Antibody design against the acyl carrier protein AcpP

This site on the putative acyl carrier protein AcpP from Magnetospira sp. poses a mixed chemical problem. Its helices expose leucine, isoleucine and methionine close to glutamates and a histidine, while an adjoining loop presents aspartates and backbone carbonyls. A binder has to cover the nonpolar surface without leaving buried polar groups unpaired. Nothing here is measured experimentally; all structures and binding effects are computational predictions.

Target sequence: MSQETMETEVRHLLAAIIDTDAAALTPEAAINSFPGWDSFAHMNIMMMLNETFQVPIDETTIIRCTSLSGILEMLKT

Starting antibody Fv: VH: EVQLVQSGAEVKKPGSSVKVSCKASGYTFTSYNIHWVRQAPGQGLEWIGYIVQRLGIAKYAQKFQGRVTLTSDKSTSTAYMELSSLRSEDTAVYYCARRDDSGSLLGVWGQGTTVTVSS VL: DIQMTQSPSSLSASVGDRVTITCRASEHIDGYLSWYQQKPGKVPKLLIYNADTLAEGVPSRFSGSGSGTDFTLTISSLQPEDVATYYCQHRESGQRTFGQGTRLEIK

Computed backbone of the complex, before any changes:
């Protein structure tokens, strides 16, 4: 999966979980600052990352994946 | 042609449950959230919640938390809304509607399912 | 929870009149406000999204404006087919709230 295709899919899934426009999700979009991205949404996002991209759910990933830019950086590796 | 087709009218007694179906066609079912909205006779629209079918997760309006469950069946492209502990004030037309990725639109609506709660 | 209050609750106007319907939020909101039209016996139809953008196929006599707490739907020249109830809807933080509706009739 190309980086651009992966970024598009991540934005789409975040937008679906939060019920927002994918275009509104800038790289700075983050937990507790972007509308609708609260603790409950974050756990759903982590479940999505685990299911779709095989990101393990642990203390490290939960903290690292707290913004769109953080998620995309995690997925590069 | 994008369509949402809902199950038929229901008559229920207070205290029972109802499950309304919403079958999608003409698009990839899991790509767009399904929202549920109701309208009591002579009243306005009231948002109930949505389901993210790909992930099987749902969000609910606070008023309905604990009484409503939104589910789906990907194999039949069908979303479901179940409302429990029915009361007379739950008498309404229940709509499903599809969210568009652009503008957060509810642009495609089902025909509605009338649920009547009476003793 | 943000409440959306529409004004007026109902109105009658003549064909050709300019009609304005308002929607007031209980606190300052962003521009994620939509307007829906529901004709008698029909399902709701999206008219306006993001406060001021017409949905596809909606006649240009409809327009939307507003920001903060006050939003308006305007019909520049009322037509007989515009008899309907109009609803604003706000979306925020994974929640959606409809206004109570405004019933529009022809005199």
């Amino acid at each position: 999966m190309s980086q651009e295709t992966m970024e598009t899919e991540v934005r789409h899934l975040l937008a679906a979980i939060i019920d927002t426009d994918a275009a509104a999700l800038t790289p700075e979009a983050a937990i507790n600052s972007f509308p609708g991205w609260d603790s409950f949404a974050h756990m759903n996002i982590m479940m999505m990352l685990n299911e779709t991209f095989q990101v393990p759910i642990d203390e490290t990933t939960i903290i690292r994946c707290t913004s769109l830019s953080g998620i995309l950086e995690m997925l590069k590796t | 042609e994008v369509q949402l087709v809902q199950s038929g009218a229901e008559v229920k007694k207070p205290g029972s449950s109802v499950k309304v179906s919403c079958k999608a066609s003409g698009y990839t079912f899991t790509s767009y959230n399904i929202h549920w909205v109701r309208q009591a006779p002579g009243q306005g629209l009231e948002w109930i919640g949505y389901i993210v079918q790909r992930l099987g997760i749902a969000k609910y309006a606070q008023k309905f938390q604990g009484r409503v469950t939104l589910t789906s069946d990907k194999s039949t492209s069908t979303a479901y809304m179940e409302l429990s502990s029915l009361r007379s004030e739950d008498t309404a037309v229940y709509y499903c509607a599809r969210r568009d990725d652009s503008g957060s639109l509810l642009g495609v609506w089902g025909q509605g399912t009338t649920v009547t709660v009476s003793s | 929870d943000i409440q959306m209050t529409q004004s007026p609750s109902s109105l009658s106007a003549s064909v050709g009149d300019r009609v304005t319907i308002t929607c007031r939020a209980s606190e300052h909101i962003d521009g994620y406000l939509s307007w829906y039209q529901q004709k008698p016996g029909k399902v709701p139809k999206l008219l306006i999204y993001n406060a001021d953008t017409l949905a596809e196929g909606v006649p240009s006599r409809f327009s939307g404006s507003g920001s903060g707490t006050d939003f308006t739907l305007t019909i520049s020249s009322l037509q007989p087919e515009d008899v309907a109830t109009y609803y604003c809807q706000h979306r925020e933080s994974g929640q959606r709230t409809f206004g109570q509706g405004t019933r529009l009739e022809i005199k």

Numbering runs sequentially along each chain. Antibody residues are marked heavy-chain or light-chain, and all others belong to the target. Initially, heavy-chain CDR-H2 lies against L13, A16, I17 and M48, while CDR-H3 and light-chain CDR-L3 engage the loop from D19 to D21. Each trial modifies the best design so far, called the reference, which is replaced only when a variant improves on it.

The first trial, light-chain R91N, is predicted to bind more loosely than the reference. The CDR-L3 arginine packs against D19 and T20 and hydrogen-bonds to both. The shorter, neutral asparagine keeps only the bond to the D19 backbone, and heavy-chain R99 loses its salt bridge to D19. New hydrogen bonds from heavy-chain N33 and H35 apparently do not compensate.

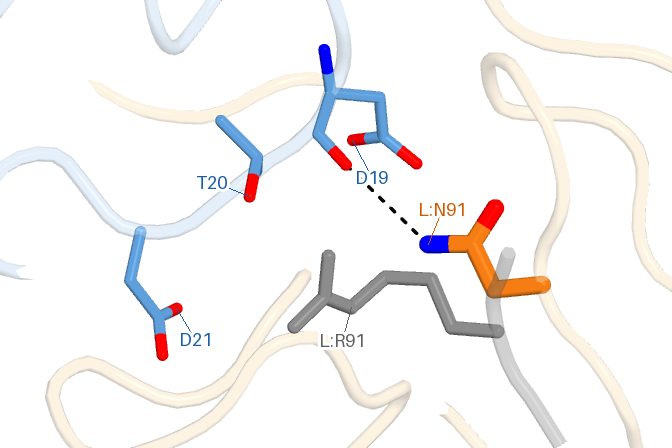
Light-chain R91N beside target D19, T20 and D21, with the old side chain gray, the new one orange and target residues blue. Only one of the repeated predictions is pictured each time, with dashes for its possible hydrogen bonds; a bond that most other predictions lack is treated as absent in the text.

Following heavy-chain S31Y, predicted binding is greatly reduced. This CDR-H1 position trades a backbone hydrogen bond to H12 for ring packing on the same residue. Heavy-chain Y50 also loses its bond to the I17 backbone and heavy-chain R99 its bridge to D19, suggesting that this interface accommodates the ring at a cost elsewhere.

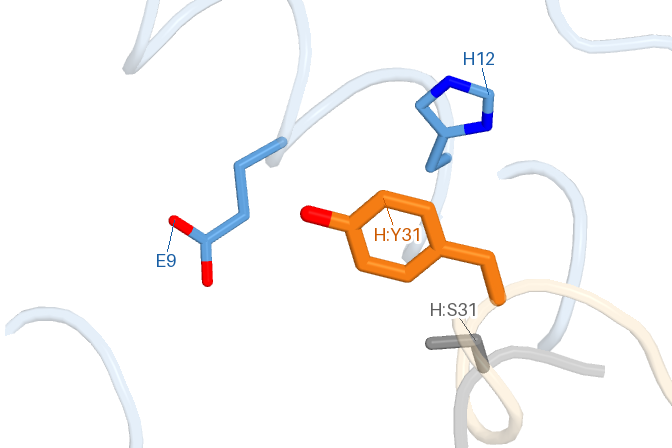
Heavy-chain S31Y with target E9 and H12.

With light-chain R96W, the modelled complex is much less stable. The CDR-L3 arginine forms a salt bridge with D19, which a bulky, neutral indole cannot reproduce. The variant has no reliable placement on the target, so the importance of that charge pair is an inference.

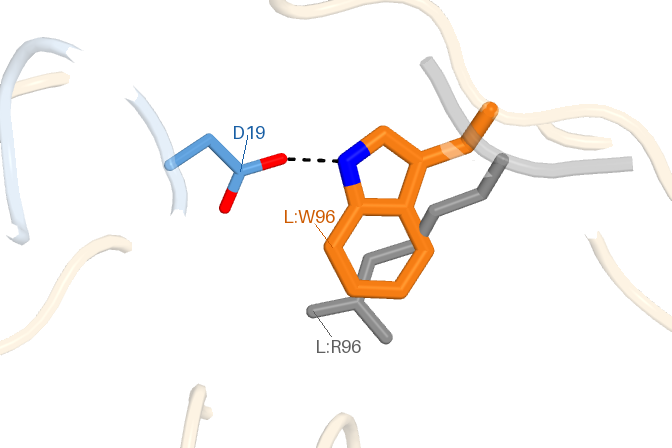
Light-chain R96W with target D19.

Heavy-chain K59L/G103Y with light-chain Y32F/S93M brings a large loss of predicted affinity. In the reference, heavy-chain G103 hydrogen-bonds to D21 through its backbone and light-chain S93 bonds to the G36 backbone, while the other two positions make little contact. The variant's binding geometry is uncertain, and no single substitution can be blamed.

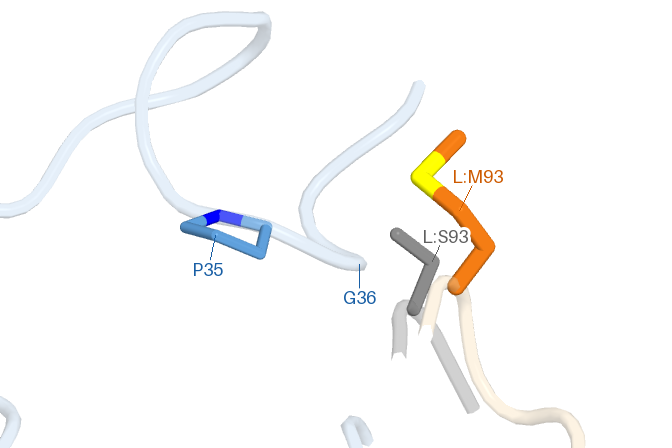
Light-chain S93M near target P35 and G36, with the variant overlaid on the earlier design's pose.

Heavy-chain S31D/Y50L with light-chain Y32F/G94V is expected to bind more loosely. The antibody shifts, and light-chain F32 and V94 gain packing on P35 and I18, respectively. However, heavy-chain position 31 loses its bond to H12, and heavy-chain L50 keeps neither the tyrosine's bond to I17 nor its packing on D19. These losses may outweigh the added nonpolar contact.

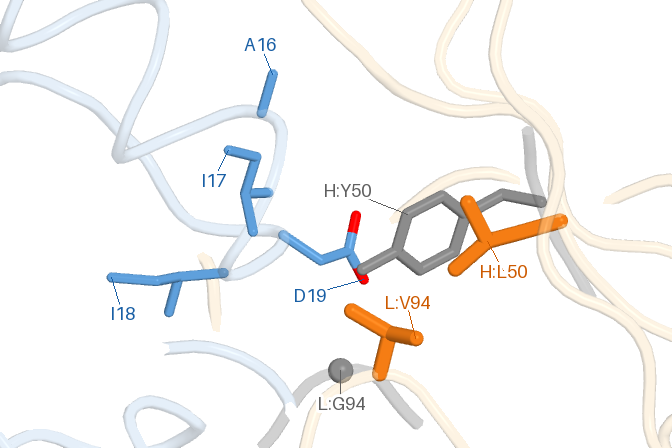
Light-chain G94V and heavy-chain Y50L with target A16, I17, I18 and D19.

After heavy-chain R54N/L55V and light-chain G94T, computed binding falls sharply. The substitutions remove the arginine that pairs with E9 and touches L13, shorten the leucine covering I17 and M48, and enlarge a glycine beside I18 and D19. No dependable pose emerges, leaving their separate effects unresolved.

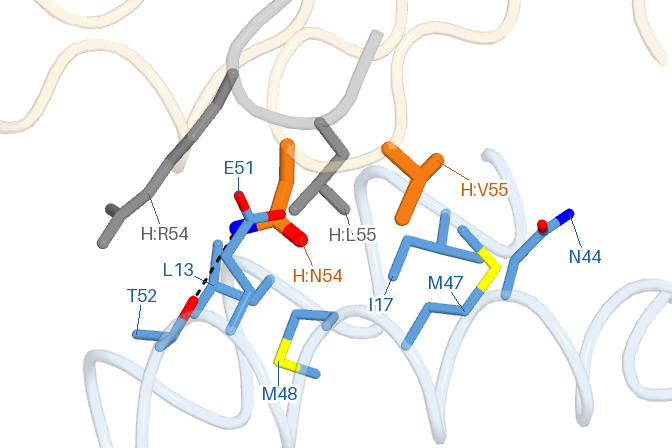
Heavy-chain R54N/L55V with target L13, I17, N44, M47, M48, E51 and T52.

Light-chain R91H makes the predicted complex less stable. Histidine only grazes D19, giving up the arginine's hydrogen bonds and packing on D19 and T20. As with asparagine, a shorter, largely neutral side chain seems poorly suited to this acidic loop.

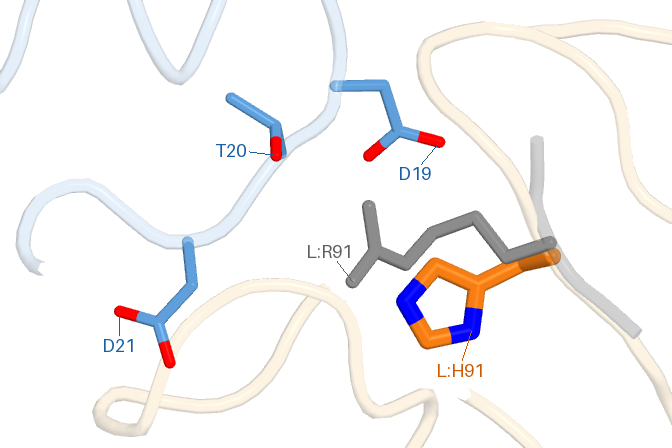
Light-chain R91H with target D19, T20 and D21.

Heavy-chain V52T carries a large predicted affinity loss. The CDR-H2 valine packs on A16, whereas threonine only brushes A16 and I17, and the bridge from heavy-chain R54 to E9 disappears. The two side chains are similar in shape, so the likely problem is a hydroxyl facing nonpolar surface.

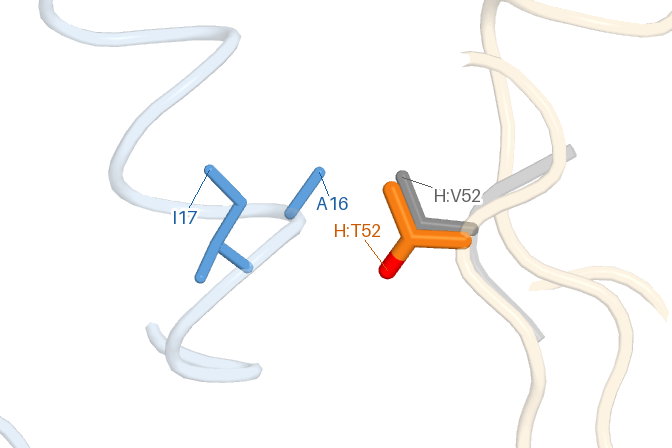
Heavy-chain V52T with target A16 and I17.

Heavy-chain R54L is predicted to be far looser than the reference. Leucine reaches M48 but gives up both the E9 salt bridge and contact with L13. Although heavy-chain L55 gains packing on N44 and M47, heavy-chain V52 loses A16 and heavy-chain Y50 loses its bond to I17. Leucine's shape may fit poorly here.

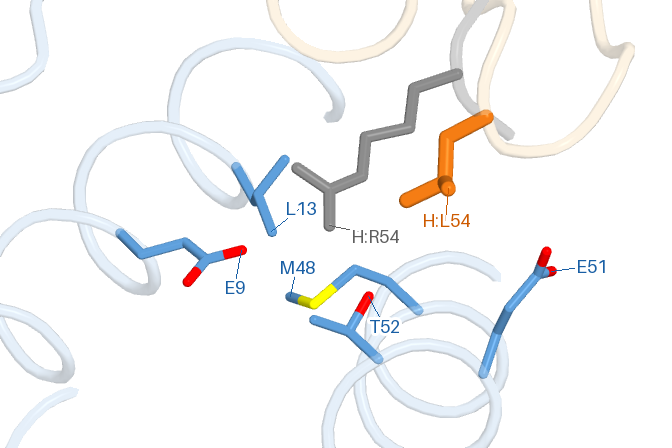
Heavy-chain R54L with target E9, L13, M48, E51 and T52.

Following heavy-chain K59F, modelled binding is reduced. The CDR-H2 lysine has no consistent target contact, and phenylalanine adds packing on F40 and N44. Meanwhile, heavy-chain S31 loses its bond to H12, light-chain R91 its packing on D19, and light-chain S93 its bond to G36. Reaching the new patch may strain the existing fit.

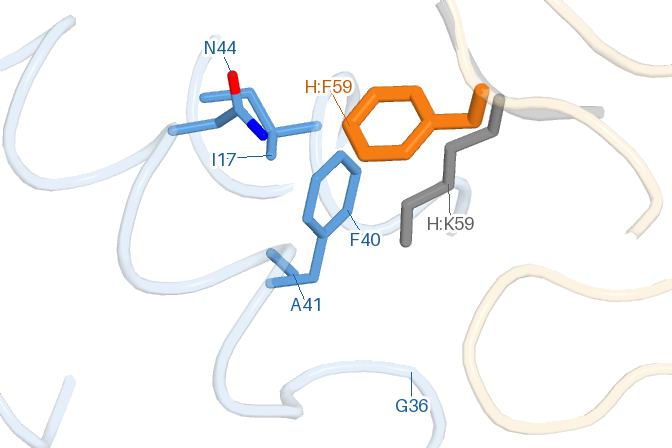
Heavy-chain K59F with target I17, G36, F40, A41 and N44.

With heavy-chain R54V, the complex is predicted to be more stable, and this variant becomes the reference. The E9 salt bridge goes, but valine packs on both L13 and M48, where leucine reaches only M48. The pose shifts: heavy-chain Y32 packs on H12, heavy-chain L55 gains N44, and heavy-chain Y50 moves its hydrogen bond from I17 to D19. Some losses are shared with the leucine variant, so valine's compact fit between two nonpolar residues is a plausible explanation for the difference.

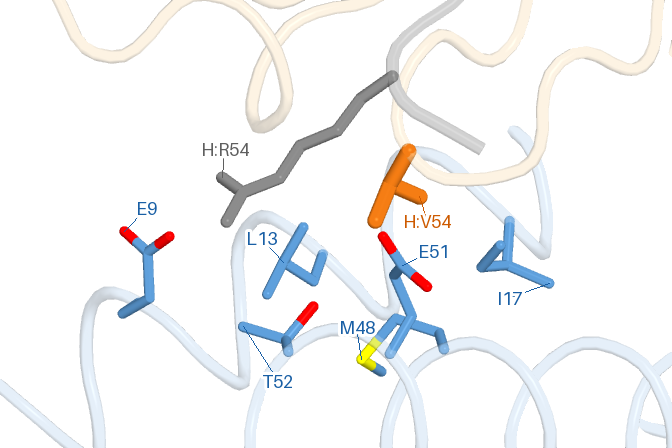
Heavy-chain R54V with target E9, L13, I17, M48, E51 and T52.

Heavy-chain L55F produces a large drop in predicted affinity. Leucine now spans I17, N44, M47 and M48, while phenylalanine touches only L13 and M48. The antibody shifts and heavy-chain V54 loses L13, suggesting that the rigid ring fits poorly and displaces its neighbour.

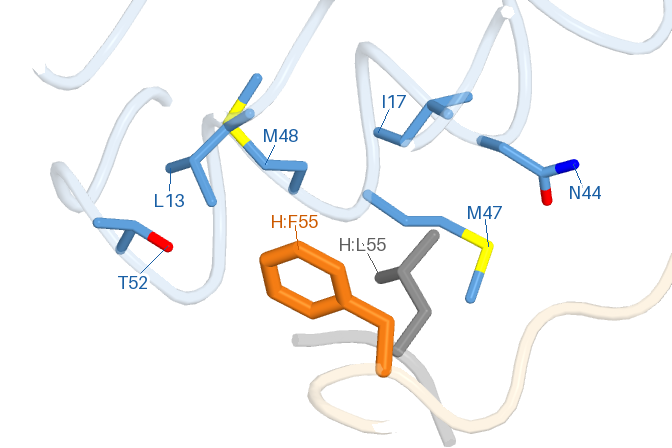
Heavy-chain L55F with target L13, I17, N44, M47, M48 and T52.

Heavy-chain T30I is predicted to bind more tightly and is carried forward. The CDR-H1 threonine scarcely reaches L13, whereas isoleucine packs against it, with no other contact changes. Replacing a hydroxyl with an ethyl group likely extends the nonpolar cover over this leucine.

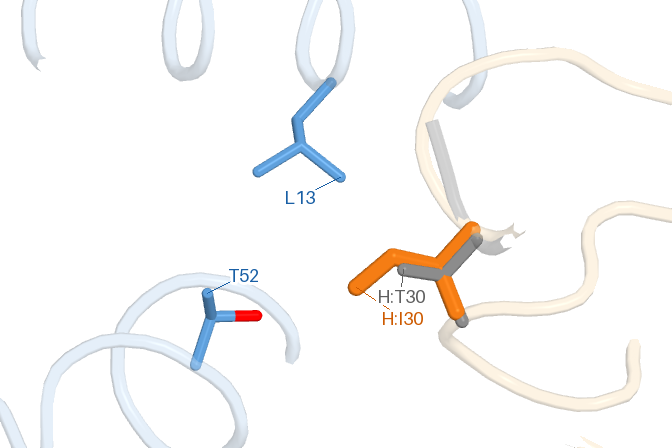
Heavy-chain T30I with target L13 and T52.

Following heavy-chain S31Y/R99K/S104L with light-chain R91K, predicted binding is enhanced, and all four substitutions are kept. Heavy-chain Y31 packs across E9, H12 and L13, which serine only skims. Light-chain K91 trades the arginine's current salt bridge with D21 for packing and a backbone bond at D19. In CDR-H3, heavy-chain K99 and L104 give up hydrogen bonds to H12 and D21, respectively. No substitution can be credited alone, but the tyrosine that is costly in the starting design is acceptable in this altered setting.

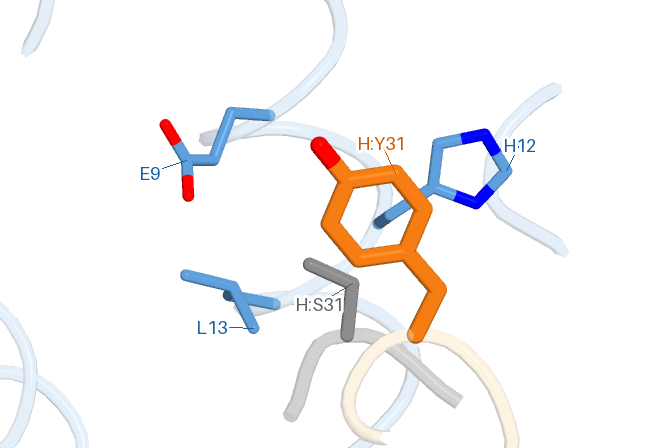
Heavy-chain S31Y with target E9, H12 and L13.

With heavy-chain G103N/L105A and light-chain S93V, the modelled complex is more stable and becomes the reference. Light-chain V93 packs on G36, replacing the serine's hydrogen bond, by now to the I18 backbone. Heavy-chain position 103 still only brushes D21, and heavy-chain position 105 makes no lasting contact either way. The contacts do not clearly explain the gain.

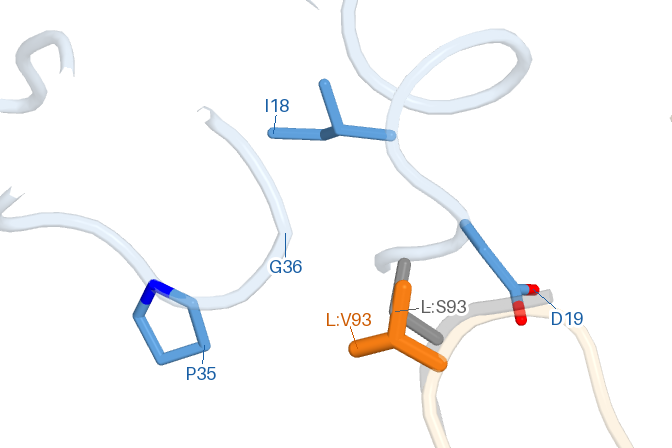
Light-chain S93V with target I18, D19, P35 and G36.

Heavy-chain Y31H leaves predicted affinity about the same, so tyrosine stays. Histidine keeps the packing on E9 and H12, loses L13 and adds a hydrogen bond to E9. The polar gain may offset the lost nonpolar contact.

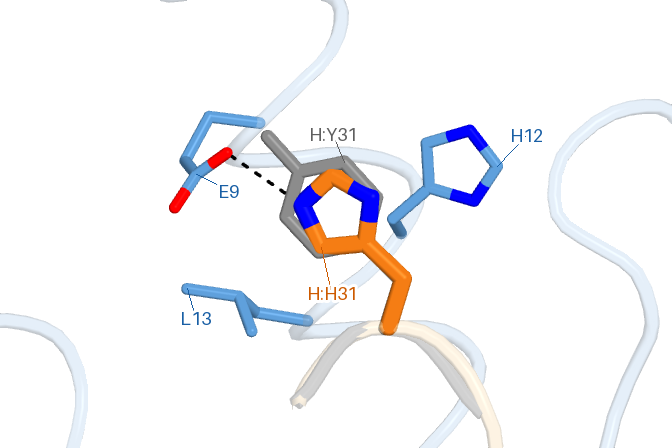
Heavy-chain Y31H with target E9, H12 and L13.

The best design overall carries heavy-chain T30I/S31Y/R54V/R99K/G103N/S104L/L105A and light-chain R91K/S93V. It is predicted to bind far better than the starting antibody, with a confidently modelled interface.

Final antibody Fv: VH: EVQLVQSGAEVKKPGSSVKVSCKASGYTFIYYNIHWVRQAPGQGLEWIGYIVQVLGIAKYAQKFQGRVTLTSDKSTSTAYMELSSLRSEDTAVYYCARKDDSNLALGVWGQGTTVTVSS VL: DIQMTQSPSSLSASVGDRVTITCRASEHIDGYLSWYQQKPGKVPKLLIYNADTLAEGVPSRFSGSGSGTDFTLTISSLQPEDVATYYCQHKEVGQRTFGQGTRLEIK

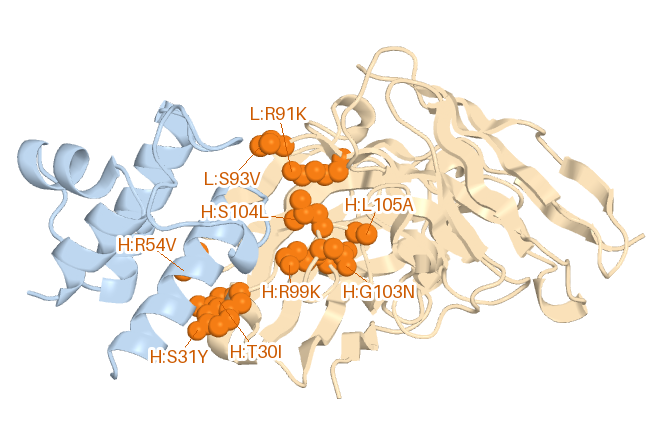
The final complex, with the target pale blue, the antibody pale orange and side chains that differ from the start as orange spheres.

On the target's helices, the predictions favor closely fitted aliphatic side chains: heavy-chain I30 and V54 over L13, heavy-chain V52 on A16 and I17, and heavy-chain L55 across I17, N44, M47 and M48. Tyrosine or histidine at heavy-chain position 31 suits E9 and H12, although tyrosine's value depends on the surrounding design.

At the acidic loop, they favor long, basic side chains. In the final model, light-chain R96 pairs with D19, light-chain K91 bonds to its backbone, and heavy-chain K99 pairs with D21. Heavy-chain K74, in the framework, also bridges to E51, a contact no trial tests.

The predictions argue against shortening or neutralizing the basic light-chain residues at 91 and 96, and against a hydroxyl at heavy-chain position 52. They also disfavor heavy-chain leucine at 54 and phenylalanine at 55 or 59, where new nonpolar contacts come at the expense of existing ones.